# Editing a minibinder against an HhH-GPD domain protein

The target is an HhH-GPD domain-containing protein from Planctomycetota.

Target sequence: MNLSREKIIEYSKRYDAGFKGTPDELIEKKLKIWFRDHRYLDRQNFIKLGLWKSARQEKNYKSKENDNITVKEITGFALSTKSEKARIESLMVLKGVSWSVASVILHFAFPDEYPILDFRAIESLGWEQPKDYDFQFWQKYVSELRKLAKKYNVSLRELDKALWSYSKESLKNPSRQLRS

Starting binder: VLSLADRFSDRLIVEFLKYRRLRRSNPSYRGRDFDENDPAVRALRDYFDDFRRSGGSYDRRFR

Predicted starting complex, target first:
């Protein structure tokens, strides 16, 4: 994707138009309100967040192993620690949580610090898709998106919406469900 | 005051959280990697038990 502030704004608006009036739009609004007052997730909001990102892991999000105590403990630790590695890796202890879902938790808690990791965003950057995500790749992705958001004076969320919509509309990738 | 991540490796913290999850879902589970008599295991348990009891410390609802 050839980036400019105008293209980022345009494709971010295309994302919003596609999701207006959907259940996912409502979930995003409720999660933003939740994180205004909390630095953890309860079980209910964790399940909503997971389904917002990917329905494929619904059975795992709803596992009894993700009970309310476990969800609050793990997300509370992840959002309070200063260790970037412990932060994202502890989140993946929750059933159904991969790098992508963990990035969503971090993004909603700290929207100006963490972008959402998504296959479509990687594709729009023109990067080679890694076989497996790891911490080194996560750090590279975070660093690049922070740099681009600053360069074009846009939020991380505006940027990720634009990259996602560009991939969906311009690159026609059928694999989006594999990005949980 | 040192954070938990300054006192323990990230790998150990992550594995301990897996252990706690498994113990809650299966009370008969006995992971031999976490000896309850080990002072380090006690410190980890106490940290997360205190975190659980002080759930309001992460609840920033305004009054």
């Amino acid at each position: 994707m050839n980036l400019s502030r105008e293209k980022i704004i345009e494709y971010s608006k295309r994302y919003d138009a596609g999701f207006k009036g959907t259940p996912d739009e409502l979930i995003e609004k409720k999660l933003k309100i939740w994180f205004r007052d909390h630095r953890y997730l309860d079980r209910q909001n964790f399940i909503k967040l997971g389904l917002w990102k990917s329905a494929r892991q619904e059975k795992n999000y709803k596992s009894k192993e993700n009970d309310n105590i476990t969800v609050k403990e793990i997300t509370g630790f992840a959002l309070s620690t200063k260790s970037e590695k412990a932060r994202i890796e502890s989140l993946m202890v929750l059933k159904g949580v991969s790098w992508s879902v963990a990035s969503v938790i971090l993004h909603f808690a700290f929207p100006d610090e963490y972008p959402i990791l998504d296959f479509r965003a990687i594709e729009s950057l023109g990067w080679e898709q890694p076989k497996d995500y790891d911490f080194q790749f996560w750090q590279k992705y975070v660093s690049e998106l922070r740099k681009l958001a600053k360069k074009y004076n846009v939020s991380l969320r505006e940027l990720d919406k634009a990259l996602w919509s560009y991939s969906k509309e311009s690159l026609k990738n059928p694999s989006r469900q594999l990005r949980s | 005051v040192l954070s938990l991540a300054d006192r323990f490796s990230d790998r150990l913290i992550v594995e301990f959280l897996k252990y706690r999850r498994l113990r809650r879902s299966n009370p008969s589970y006995r992971g031999r990697d976490f000896d309850e008599n080990d002072p380090a295991v006690r410190a980890l348990r106490d940290y997360f038990d205190d975190f659980r009891r002080s759930g309001g410390s992460y609840d920033r609802r305004f009054r």

All structures and binding outcomes here come from computed predictions, not measurements.

## Trial 1: V14I

For predicted binding to the target, V14I is inconsequential. In the binder's first helix, valine and the slightly larger isoleucine both rest against target E89 and S90, so the extra carbon finds no new partner. The starting design stays.

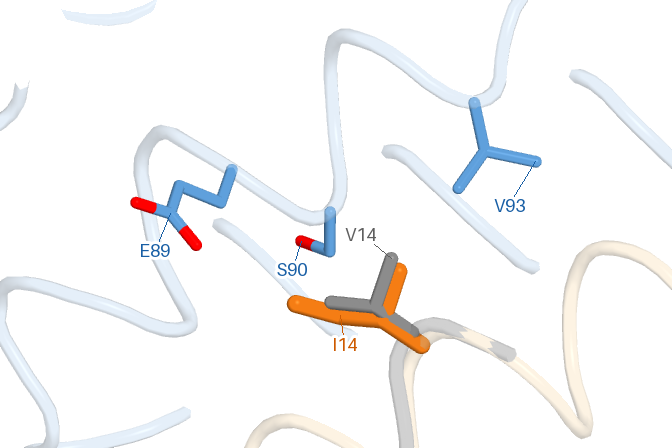
V14I near target E89, S90 and V93, with the old side chain gray, the new one orange and target residues blue. In every panel, a dashed line is a polar contact in that particular model; a bond that most other predictions lack is treated as absent in the text.

## Trial 2: A5S/D59S/R61F

The short version for A5S/D59S/R61F: likely no change in predicted binding. All three sit in binder loops. Serine 5 adds a hydroxyl that hydrogen-bonds to target T81, which alanine only grazed. F61 settles against target S80, while S59 gives up the aspartate's contact with target H38. These changes may cancel, or each may matter little. None is kept.

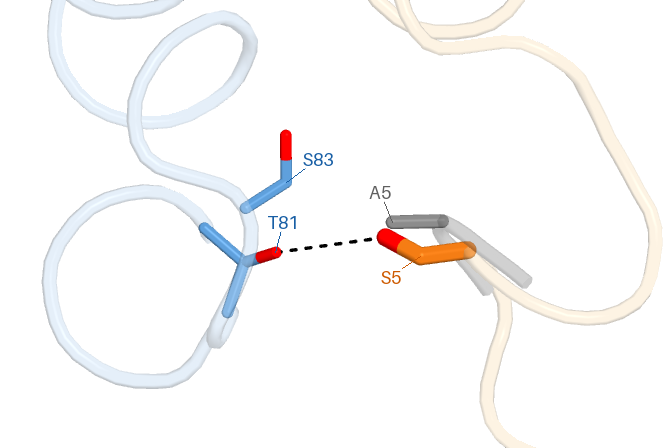
A5S beside target T81 and S83.

## Trial 3: A5S/E15D/N37S/F51W

The A5S/E15D/N37S/F51W variant is predicted to perform better than the best design so far. In the second helix, F51 lay against target E73 and G76; tryptophan's broader ring keeps these and also reaches Y40 and K72. S5 again bonds to target T81, while binder positions 15 and 37 make no lasting contact before or after.

The wider aromatic surface is a plausible cause, although no variant isolates it. All four edits carry forward.

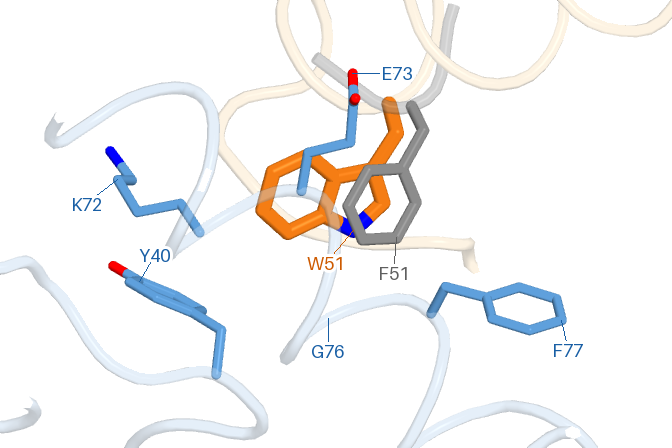
F51W among target Y40, K72, E73, G76 and F77.

## Trial 4: R24K

For the R24K variant, predicted affinity falls relative to the best design so far. From the first helix, R24 lies against target I69, hydrogen-bonds to T70 and forms a salt bridge with E73. Lysine trades these for a salt bridge with target D67, and binder L17 loses contact with E73 and I74.

Positive charge alone seems insufficient: arginine's flat guanidinium group can engage several partners in a way that lysine's amine may not. R24 stays.

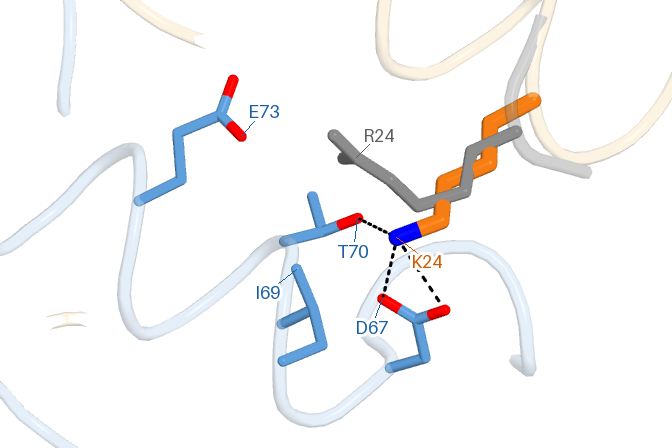
R24K near target D67, I69, T70 and E73.

## Trial 5: V14D/L17G/R24E/Y58W

For predicted binding, V14D/L17G/R24E/Y58W is very harmful. No reliable bound arrangement emerges, so only the old contacts can guide us. V14D and R24E put negative charges where the binder faced target E89 and E73. L17G removes a side chain that met target E73, I74 and F77, and glycine tends to destabilize helices. Y58W enlarges a loop residue that lay against target G76, F77 and S80. Any of these could contribute, and all are discarded.

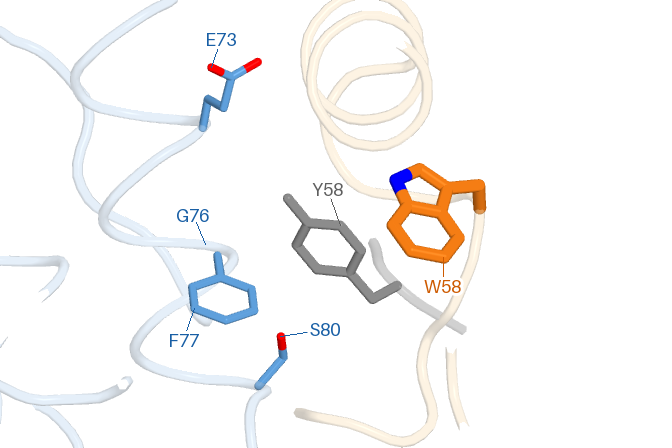
Y58W, with the variant laid onto the earlier design's pose, near target E73, G76, F77 and S80.

## Trial 6: D10N/W51L/Y58T

The short version for D10N/W51L/Y58T: predicted binding is about the same. In the first helix, N10 exchanges the aspartate's hydrogen bond to target S83 for bonds to E89 and the A86 backbone. L51 leaves the tryptophan's patch and meets target F77. T58 replaces the tyrosine's packing with a hydrogen bond to target S80.

Tryptophan 51 thus appears replaceable, at least alongside these other edits. The trial 3 design stays.

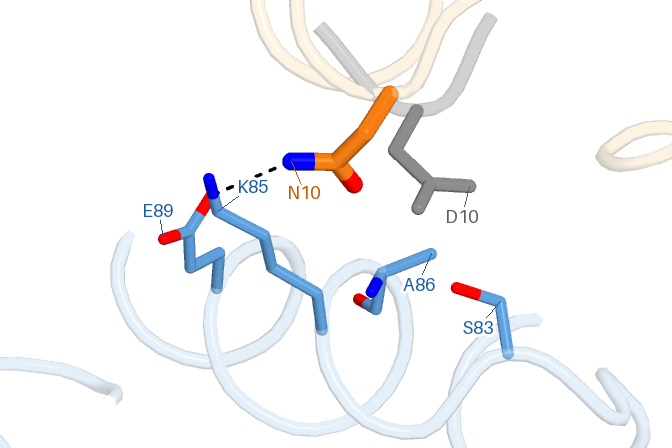
D10N beside target S83, K85, A86 and E89.

## Trial 7: V14I

On this newer binder, the V14I variant is predicted to perform on par with the best design so far. Either branched side chain again meets target E89 and S90, suggesting that valine is already large enough. V14 stays.

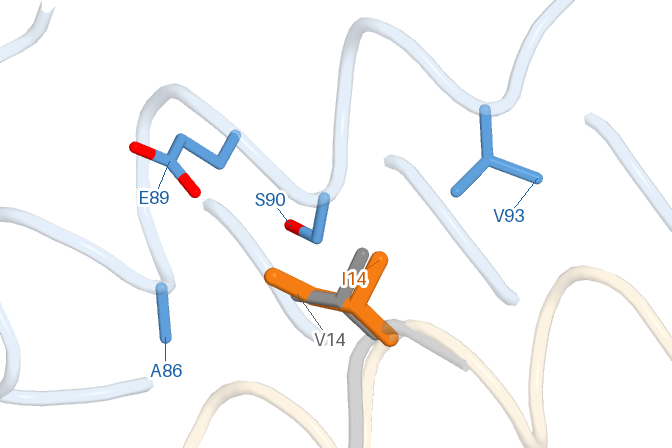
V14I near target A86, E89, S90 and V93.

## Trial 8: R63A

For the R63A variant, predicted affinity rises. Neither arginine nor alanine at the binder's last position holds a steady contact with the target here, so the contacts do not explain the gain. Removing a long, charged side chain might help the tail settle, but that is conjecture. R63A carries forward.

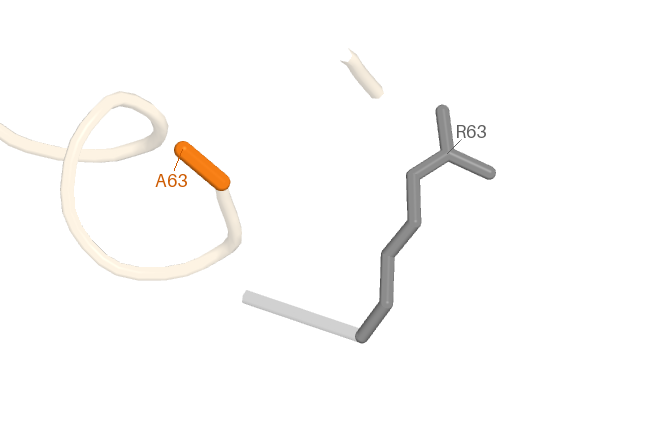
R63A, with the old binder laid onto the new pose and no target residue close enough to draw.

## Trial 9: L17A/Y47E/R52Y/G56K

For predicted binding, L17A/Y47E/R52Y/G56K is severely harmful, and the complex cannot be modelled with confidence. Y47 and R52, in the second helix, only brushed target F77 and I69, as loop residue G56 did target Y40. L17 was firmly engaged with target E73, I74 and F77. Shortening it is the leading suspect, though this trial cannot separate the edits. None is kept.

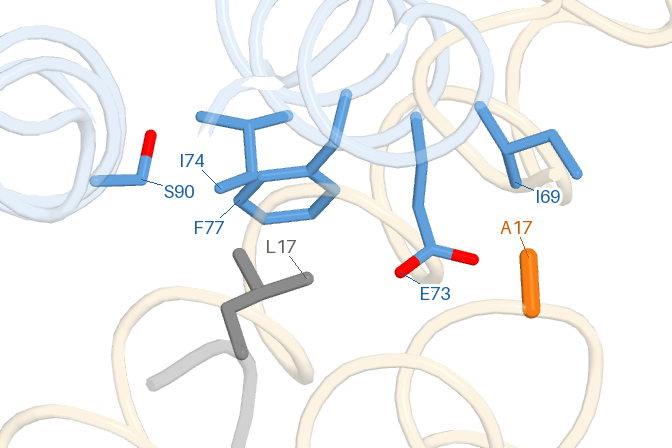
L17A, with the variant laid onto the earlier design's pose, near target I69, E73, I74, F77 and S90.

## Trial 10: V14I/G56F/Y58S

The short version for V14I/G56F/Y58S: likely worse predicted binding. Yet I14 extends its reach to target A86, and F56 gains packing against target Y40, K72 and E73. Position 58 has no stable contact before or after.

V14I was neutral alone, which points toward the loop edits. The loop may need glycine's flexibility, and binder D49 now lies near target E73, where like charges could repel. The edits are dropped.

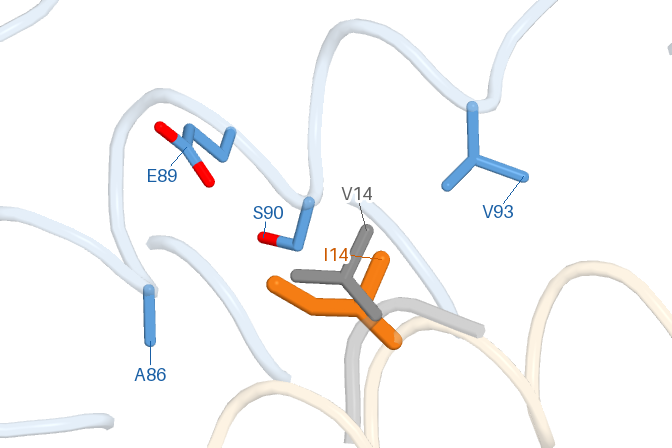
V14I beside target A86, E89, S90 and V93.

## Trial 11: D6E/S25A/R52Q

The D6E/S25A/R52Q variant is predicted to perform better than the best design so far. Where R52 only skimmed target I69, glutamine's amide hydrogen-bonds to the I69 backbone and to E73. A25 keeps the serine's contact with target E65 and may stabilize the first helix. Loop position 6 remains without a steady partner. Elsewhere, binder W51 regains contact with target Y40, and binder R60 bonds to the target's S80 backbone, though it also nears the like-charged R87.

Q52 offers the most direct explanation, but its share is untested. All three edits carry forward.

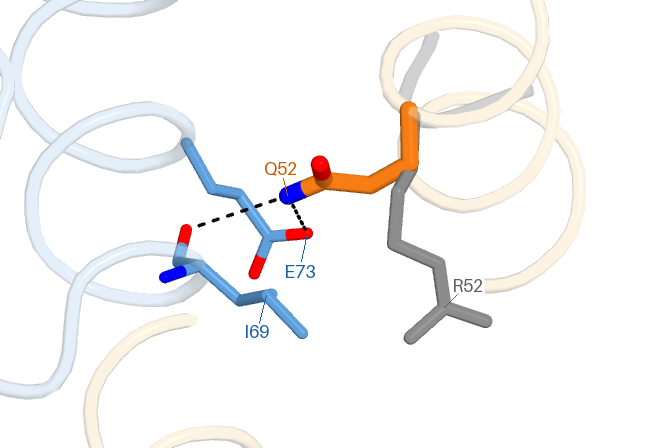
R52Q beside target I69 and E73.

## Trial 12: D10W

For the D10W variant, predicted affinity stays level. Tryptophan gives up the hydrogen bond to target S83 and spreads across K85, A86 and E89, while binder L17 loses contact with target F77. Together with trial 6, this suggests that position 10 accepts quite different side chains. D10 stays.

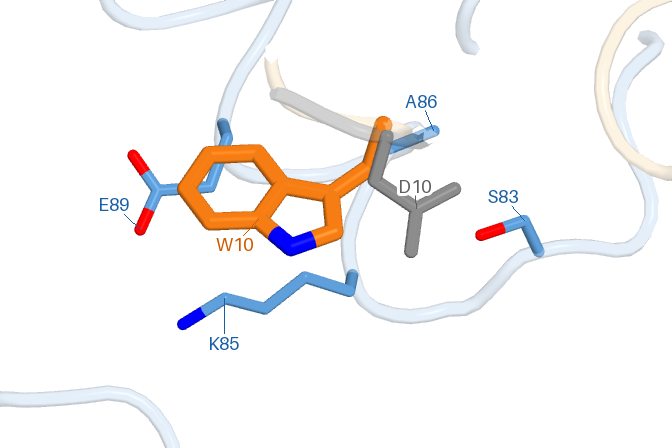
D10W near target S83, K85, A86 and E89.

## Trial 13: L17A

For predicted binding, L17A alone is very harmful. Leucine fits against target E73, I74 and F77, whereas alanine's methyl group only just reaches I74 and V93. Since alanine suits helices well, lost hydrophobic packing is the likely cause. The same loss could account for much of trials 5 and 9. L17 stays.

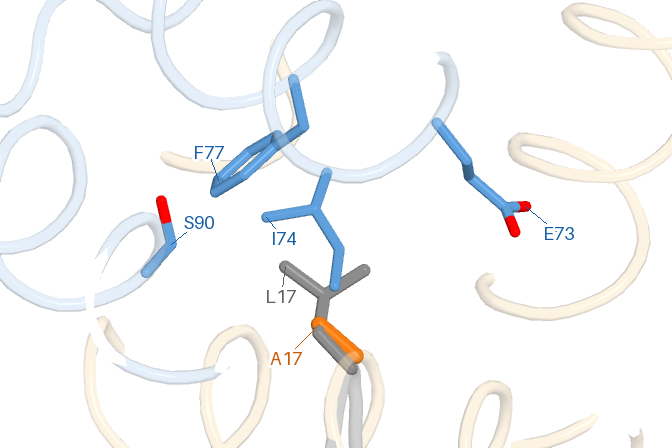
L17A among target E73, I74, F77 and S90.

## Trial 14: S5K/R20N/Y47W

The short version for S5K/R20N/Y47W: predicted binding is likely worse. K5 loses the serine's hydrogen bond to target T81. In the first helix, R20's packing and salt bridge with target E73 give way to a hydrogen bond from neutral asparagine. W47 loses the tyrosine's faint contact with target F77.

Binder Q52 also loses its bond to E73, and binder D49 approaches that same acid. Poorer pairing around E73 may contribute to the decline. None of the edits is kept.

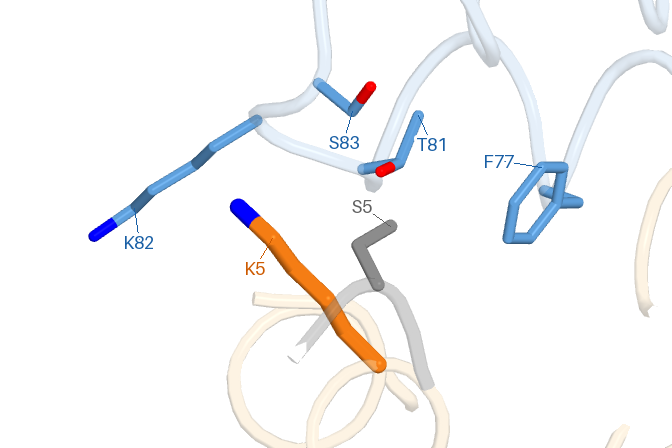
S5K near target F77, T81, K82 and S83.

## Trial 15: R11Q/L22M/R24T/G56I

The R11Q/L22M/R24T/G56I variant is predicted to perform far worse than the best design so far. T24 still hydrogen-bonds to target T70 and now touches D67, but loses the I69 packing and the E73 salt bridge. Q11 and M22, also in the first helix, make only glancing contact with target E89 and E65. I56 finds no steady partner, and binder W51 loses target Y40.

Trial 4 makes the loss of R24 a likely contributor, although replacing the loop glycine may add to it. The edits are discarded.

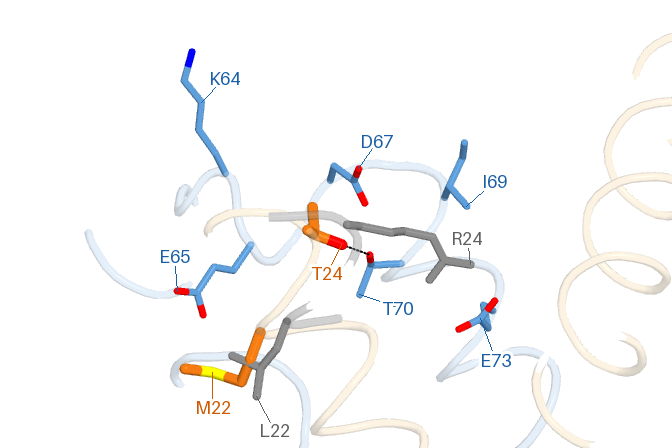
R24T and L22M near target K64, E65, D67, I69, T70 and E73.

## What this target wants from a binder

The best design overall comes from trial 11. It carries A5S/D6E/E15D/S25A/N37S/F51W/R52Q/R63A and is predicted to bind far better than the starting design, with a confidently modelled interface.

Final binder: VLSLSERFSDRLIVDFLKYRRLRRANPSYRGRDFDESDPAVRALRDYFDDWQRSGGSYDRRFA

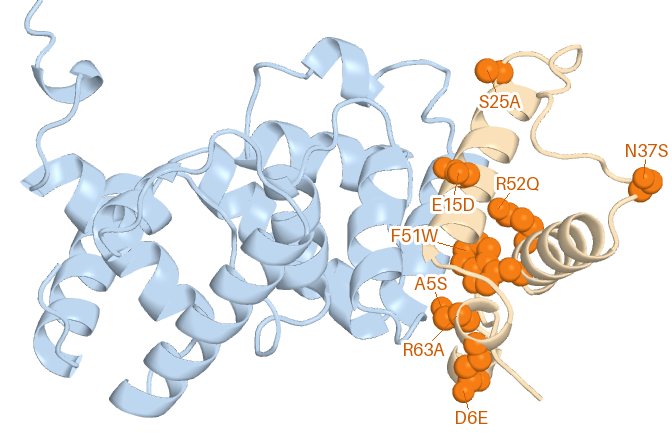
The final complex, with the target pale blue, the binder pale orange and side chains that differ from the start as orange spheres.

The predictions most clearly favor a substantial hydrophobic side chain at binder position 17, where leucine meets target I74 and F77, and arginine at 24, spanning target I69, T70 and E73. Binder L4, I13 and F48 also cover F77, while binder R20 and R21 pair with target E73 and E65. None of these five was tested alone.

Less certainly, the predictions favor a broad aromatic at 51, a hydrogen-bonding amide at 52 and serine at 5 near target T81. They prefer alanine to arginine at 63, which in the final model rests against target F77, S80 and T81. Position 10 tolerates variety, and position 14 accepts valine or isoleucine.

They argue against shrinking L17 or replacing R24, even with lysine. Acidic residues facing target E73 and larger residues in place of G56 also look unfavorable, though that evidence comes only from combined edits.